The starting design is a 66-residue minibinder, two helices joined by a long loop, set against a DUF1236 domain-containing protein from Hyphomicrobiales. All structures and outcomes here are model predictions, and experiments might show something different.

Target: MCRRFAFLFFAVFFAAGSALAQSNGAAAPPTQKPEAAPRISGEQENKIRHTVRNAKVDHVAKIDIPLRVGAEVPRNLHFYPFPKEVAEIVPEYGNYFYVVAAEKIVVIDPLSYRIVAILPA

Starting design: SSKEIIKVLRKQLRDLLEAMAEYQRKNGFSPDGYDGAKPYQPSDAEYEAMRARLKELRELIKEAQQ

Predicted complex (target, then binder):
């Protein structure tokens, strides 16, 4: 007759380990705005658009990924640094590359190869 | 001061991004990306060292901003 079940109550709360399976946030990239990307004013956006347009960089003709923040881009794209004038307006954009695709300025983190911002071109 | 340190680090970071972009041009990255061009993959070691330095500069700027 085994009377050693008295500690089974303490093990019942060990089922909380299955709660880790419920926190499956590793799904598709978030559709929400990331907190790390600062918002810019409409005036700042217009100046960035004008400056990028004057830079006359080559456009990516077709991009087969969803154009939204958090999406990963192919690593062999020709990324461009922002002109100095943009870094003077928004210093945080001086940390990033961009490409022009689908009439948008797609801002990309060269460390993660993920989109951090999308501006109309 | 921390403002002067951040200014110096941001200049180094901008210069590094320009060097990374130049590396891409010299190693035949396709400006078209997907459109019929044949992207060449540059040596990972040299470009990866630039990306590691970029990560270091970002951490230094973050520390200086605290």
């Amino acid at each position: 007759m085994c009377r050693r079940f008295a500690f089974l109550f303490f093990a019942v709360f060990f089922a909380a380990g299955s709660a880790l399976a419920q926190s499956n946030g590793a799904a598709a990239p978030p559709t929400q705005k990331p907190e790390a990307a600062p918002r810019i004013s409409g005036e700042q956006e217009n100046k960035i658009r004008h400056t990028v347009r004057n830079a006359k960089v080559d456009h990516v003709a077709k991009i087969d990924i969803p154009l939204r923040v958090g999406a990963e881009v192919p690593r062999n794209l020709h990324f461009y640094p922002f002109p100095k004038e943009v870094a003077e307006i928004v210093p945080e954009y001086g940390n990033y590359f961009y490409v022009v695709a689908a009439e948008k300025i797609v801002v990309i983190d060269p460390l993660s190869y993920r989109i951090v911002a999308i501006l109309p071109a | 001061s921390s403002k002067e340190i951040i200014k110096v680090l941001r200049k180094q970071l901008r210069d590094l991004l320009e060097a990374m972009a130049e590396y891409q041009r010299k190693n035949g990255f396709s400006p078209d990306g997907y459109d019929g061009a044949k992207p060449y993959q540059p040596s990972d070691a040299e470009y990866e060292a630039m990306r590691a330095r970029l990560k270091e500069l970002r951490e230094l700027i973050k520390e200086a901003q605290q």

Target residues are always marked as such; all others belong to the binder. The first helix lays Leu13, Leu17 and Met20 across target Asn95 and Phe97, and the loop runs past target His78. From the second helix, Arg51, Leu54, Lys55 and Arg58 gather around target Leu111.

Trial 1 combines Leu17Ser, Phe29Leu and Arg58Gln, a change predicted to hurt binding severely. Leu17 originally rests on target Asn95 and Phe97, Phe29 grazes target residues 76–78, and Arg58 forms a salt bridge with target Asp109. The variant has no reliable pose. Losing both a hydrophobic contact and a charge pair could explain this, but the mutations cannot be judged separately.

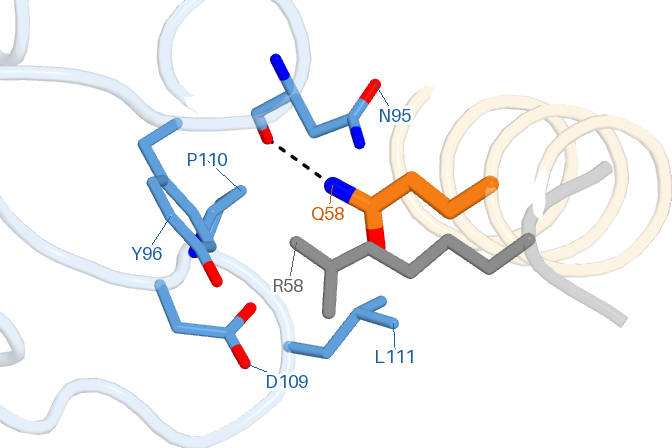
Arg58Gln near target Asn95, Asp109 and Leu111, with the old side chain gray, the new one orange and target residues blue. Dashes in these pictures mark polar contacts in a single prediction; the text counts only contacts that most of the models share.

With Asp35Tyr, Pro39Trp and Leu54Gln, trial 2 is expected to bind far less well than the starting design, and its placement is uncertain. Loop residues Asp35 and Pro39 have little contact to lose, whereas Leu54 sits against target Pro110 and Leu111. A polar glutamine may suit that greasy patch poorly, though the new aromatic rings could also disturb the loop.

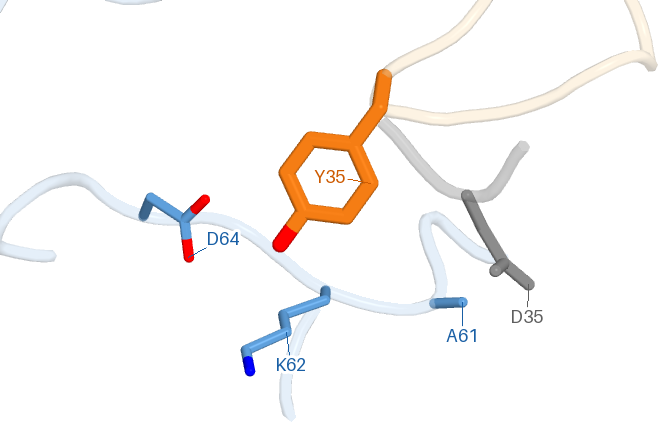
Asp35Tyr near target Ala61, Lys62 and Asp64, with the variant overlaid on the earlier pose.

Trial 3, Arg51Ile, is predicted to preserve affinity and is not kept. Arginine hydrogen-bonds to the backbone of target Pro110 and Leu111, but also lies near the positive target Arg75. Isoleucine only brushes the surface, while Gln24 gains hydrogen bonds to target His78 and Phe79. These gains and the relief of repulsion may offset the lost bonds.

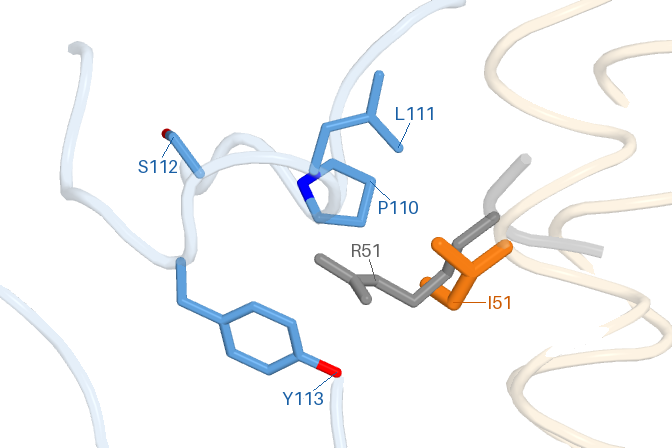
Arg51Ile beside target Pro110, Leu111 and Tyr113.

In trial 4, the Arg58Tyr change weakens predicted binding. Tyrosine still leans on target Leu111, but loses the salt bridge to target Asp109 and the hydrogen bond to the backbone of target Asn95. Since this is the only mutation, it suggests that packing alone cannot replace arginine's polar interactions here.

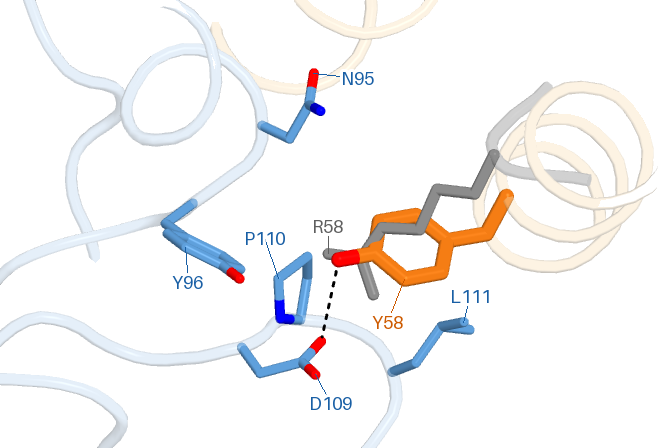
Arg58Tyr beside target Asn95, Asp109 and Leu111.

Given Pro31Tyr, Lys55His and Arg58Asn, the trial 5 variant is expected to fall short of the starting design. The binder shifts, position 31 trades target Asp58 and His78 for target Val60, and Ser30 loses its backbone hydrogen bond to target His78. His55 and Asn58 hardly reach target Leu111. The salt bridge is gone again, one plausible cost among several.

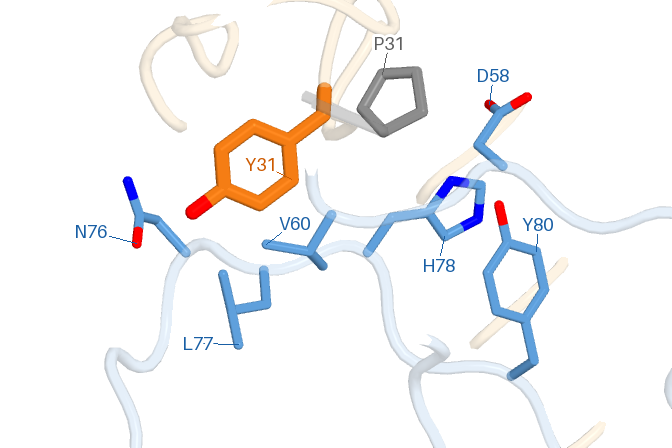
Pro31Tyr near target Asp58, Val60 and His78.

Trial 6 pairs Arg14Lys with Arg51Tyr and is modelled as lowering affinity, with no dependable pose. Arg14 only skims target Lys84 beforehand, and lysine keeps its charge. A rigid tyrosine ring might fit poorly where Arg51 meets target Leu111 and Tyr113, but neither mutation is tested alone.

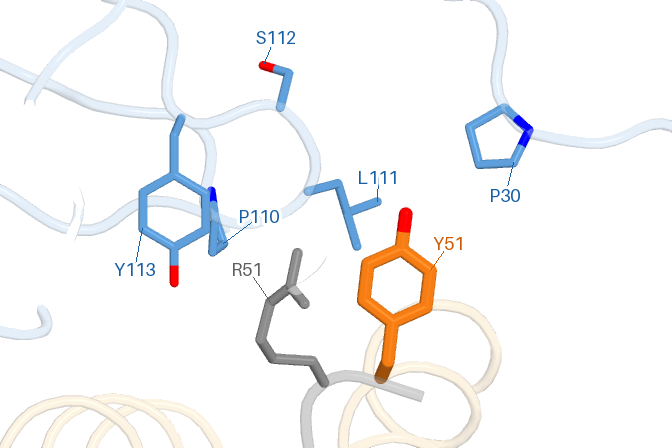
Arg51Tyr near target Pro110, Leu111 and Tyr113.

The Leu54Ala change in trial 7 is predicted to hurt binding, and the binder no longer has a well-defined placement. Alanine's methyl group is probably too short to cover target Pro110 and Leu111 as leucine does. Together with the glutamine variant, this points to a need for hydrophobic bulk at position 54.

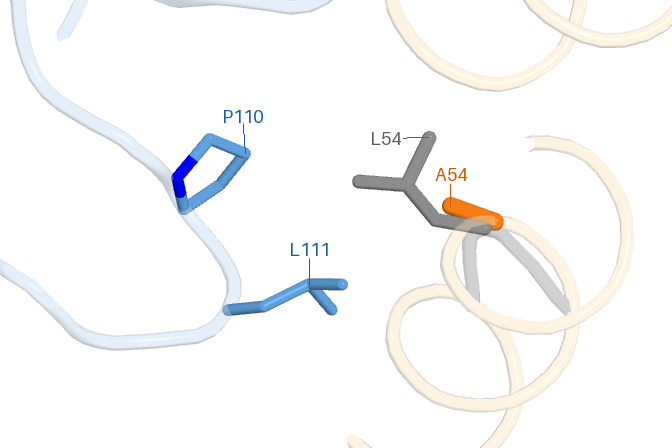
Leu54Ala by target Pro110 and Leu111, with the variant overlaid on the earlier pose.

Given Asp35Ser, the trial 8 variant is expected to surpass the starting design. Neither side chain makes lasting contact with the target, so direct contacts do not explain the gain. Elsewhere, Gln24 hydrogen-bonds to the backbone of target Phe79, Phe29 settles onto target Asn76, and Arg51 is no longer close to target Arg75. The loop may simply sit differently. Asp35Ser is carried forward in the best design so far.

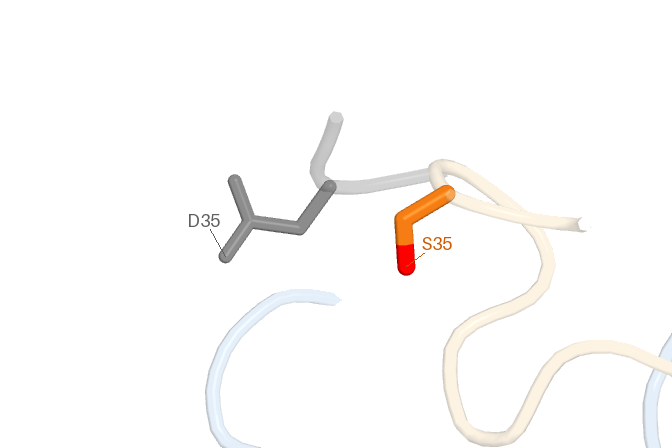
Asp35Ser, with the old binder overlaid on the new pose and no target residue close enough to draw.

Trial 9, Phe29His with Lys55Asp, is modelled as sharply lowering affinity. Phenylalanine covers target Asn76, Leu77 and His78, while histidine keeps only the last. Asp55 leaves target Leu111 for a salt bridge with target Arg75, and the binder moves, pulling Leu13 and Leu17 off target Asn95. A new charge pair does not guarantee a better interface.

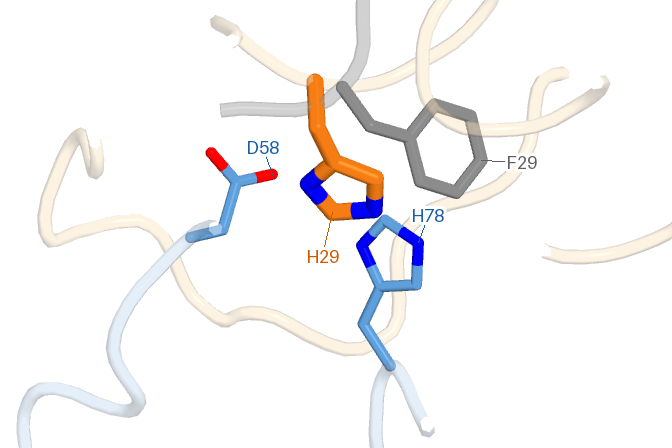
Phe29His near target Asp58 and His78, with the old binder overlaid on the new pose.

In trial 10, Arg14Glu and Phe29Met together reduce predicted binding. Both keep their neighbours: target Lys84 for Glu14, and target residues 76–78 for Met29. Glutamate might seem a natural partner for lysine, yet no salt bridge appears. The cost may lie in backbone hydrogen bonds lost nearby, from Gln24 to target Phe79 and from Ser30 to target Asn76.

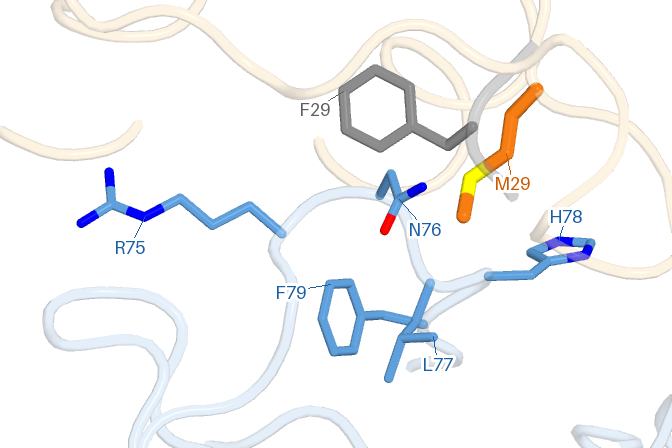
Phe29Met alongside target Asn76, Leu77 and His78.

With Arg10Tyr, Arg14Asp and Ser30Leu, trial 11 is expected to bind less well than the best design so far. Leu30 retains serine's hydrogen bonds to target Asn76 and His78, which use only backbone atoms, and Asp14 still touches target Lys84. However, Tyr10 makes less contact with target Pro91 than arginine does, and Leu17 loses target Asn95, so the first helix may be seated less snugly.

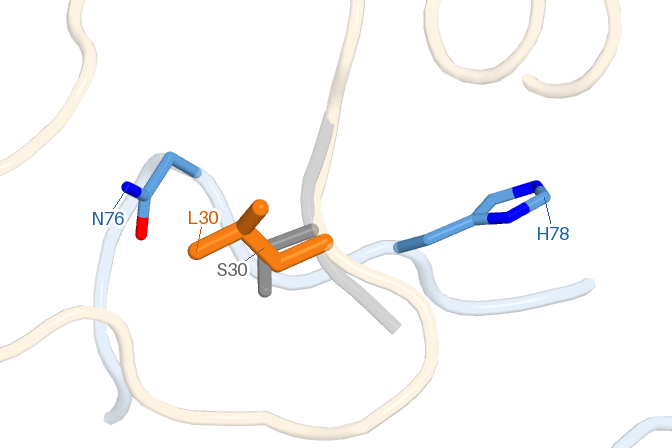
Ser30Leu beside target Asn76 and His78.

Trial 12 brings Pro31Phe, Lys38Asn and Arg51Met, which are predicted to leave affinity about the same and are not kept. In a shifted pose, Phe31 finds target Val73, Pro74 and Arg75, while position 38 gives up a faint touch on target Asn76. Met51 stays on target Leu111 without arginine's hydrogen bonds. The new packing may balance the losses; as with isoleucine, those bonds appear dispensable.

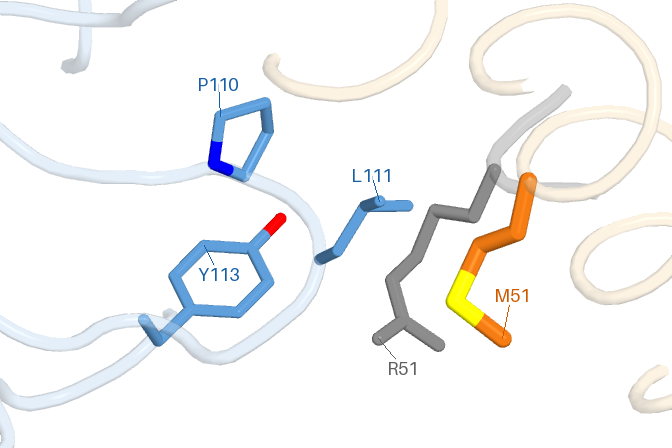
Arg51Met beside target Pro110, Leu111 and Tyr113.

The trial 13 change, Phe29Leu with Tyr40Lys, helps predicted binding. Both positions actually lose contact: Leu29 merely grazes target Arg75 and Asn76, and Lys40 lets go of target Asn76. The binder repositions, with Leu13 reaching target Gly94 and Leu17 exchanging target Asn95 for target Pro81 and Pro110. Shedding aromatic bulk may allow this seating. Both mutations join the best design so far, so Leu29, also present in trial 1, is tolerable at least in this setting.

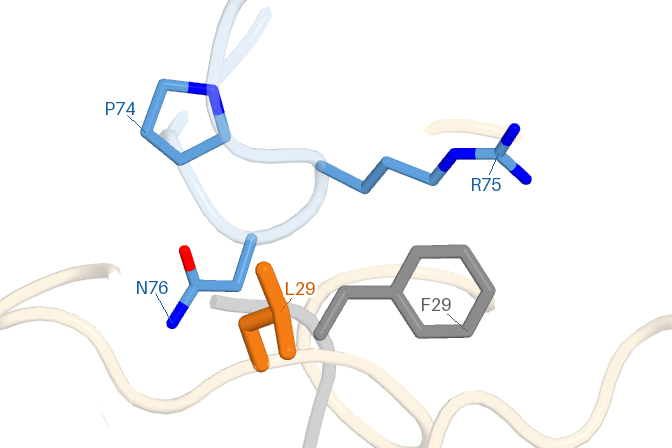
Phe29Leu near target Pro74, Arg75 and Asn76, with the old binder overlaid on the new pose.

Given Glu18Trp, the trial 14 variant is expected to trail the best design so far. Tryptophan lies against target Pro81 just as glutamate does, but the pose changes. Leu17 regains target Asn95, while Leu13 leaves target Gly94 and Arg25 loses a hydrogen bond to target His78. Aromatic rings often stack well on proline, but this one may displace the helix.

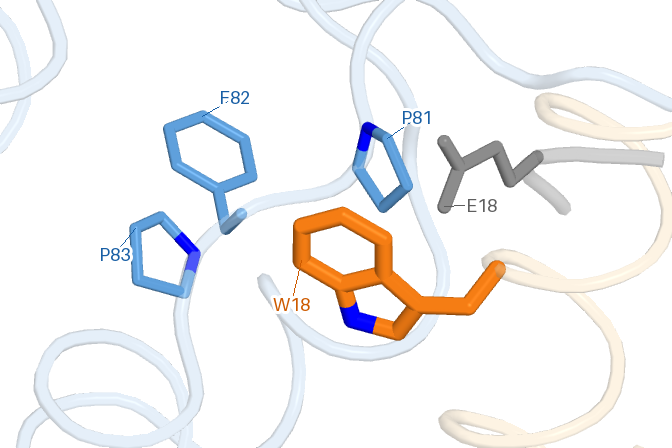
Glu18Trp near target Pro81, Phe82 and Pro83.

Trial 15, with Leu17Tyr, Met20Lys and Gly28Val, is modelled as greatly lowering affinity and yields no trustworthy pose. Beforehand, Leu17 nestles among target Pro81, Phe97 and Pro110, Met20 borders that patch, and Gly28 has no steady contact. Tyrosine could crowd the site, lysine puts a charge beside nonpolar surface, and valine restricts the loop. Any of these could be responsible.

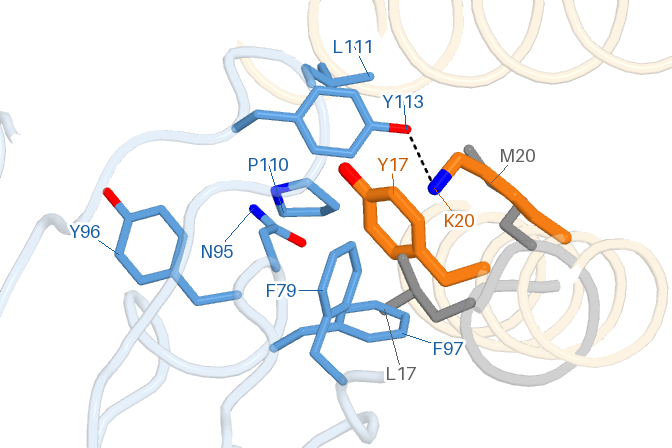
Leu17Tyr and Met20Lys near target Phe79, Phe97 and Pro110.

In trial 16, Gln24Arg, Arg25Val and Ser30Asp together strengthen predicted binding, and all are kept. Where Gln24 rests on target Arg75 and Tyr113, Arg24 hydrogen-bonds to the backbone of target Arg75 and Leu77 and lies against target Phe79. Val25 keeps contact with target His78 without arginine's hydrogen bond, and Asp30 just brushes target Asn76. The pose shifts, bringing Leu17 onto target Asn95 and Tyr96. Arginine's reach toward backbone carbonyls is an appealing explanation, though no variant isolates it.

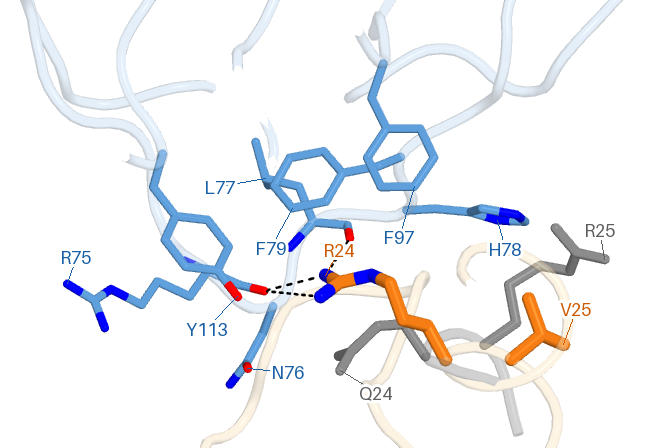
Gln24Arg and Arg25Val near target Arg75, Leu77, His78 and Phe79, with the old binder overlaid on the new pose.

This variant is the best overall, with a confidently modelled interface and far better predicted binding than the start. It carries Gln24Arg, Arg25Val, Phe29Leu, Ser30Asp, Asp35Ser and Tyr40Lys.

Final design: SSKEIIKVLRKQLRDLLEAMAEYRVKNGLDPDGYSGAKPKQPSDAEYEAMRARLKELRELIKEAQQ

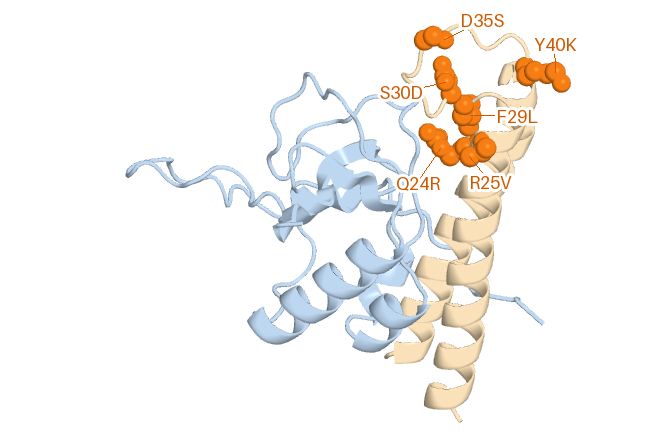
The final complex, target in pale blue and binder in pale orange, with side chains that differ from the start as orange spheres.

The predictions favor a binder that holds target Pro110 and Leu111 with a full-sized hydrophobic residue, Leu54, and uses Arg58 to reach target Asp109 and the backbone of target Asn95. These positions have the clearest support from single mutations. Position 51 is more forgiving, accepting isoleucine and apparently methionine.

On the first helix, the favored design places nonpolar Leu13, Leu17 and Ala21 along target Gly94 to Phe97 and Pro81, with Arg24 donating hydrogen bonds to the target's loop backbone and Val25 against target His78. In the binder's loop, serine is preferred to aspartate at 35, and leucine at 29 does well alongside Lys40.

The predictions argue against shrinking Leu54, removing Arg58 or placing tryptophan at 18. Replacing Leu17, reversing the charge at 55 and putting acidic residues at 14 also look risky, although those mutations appear only in combinations.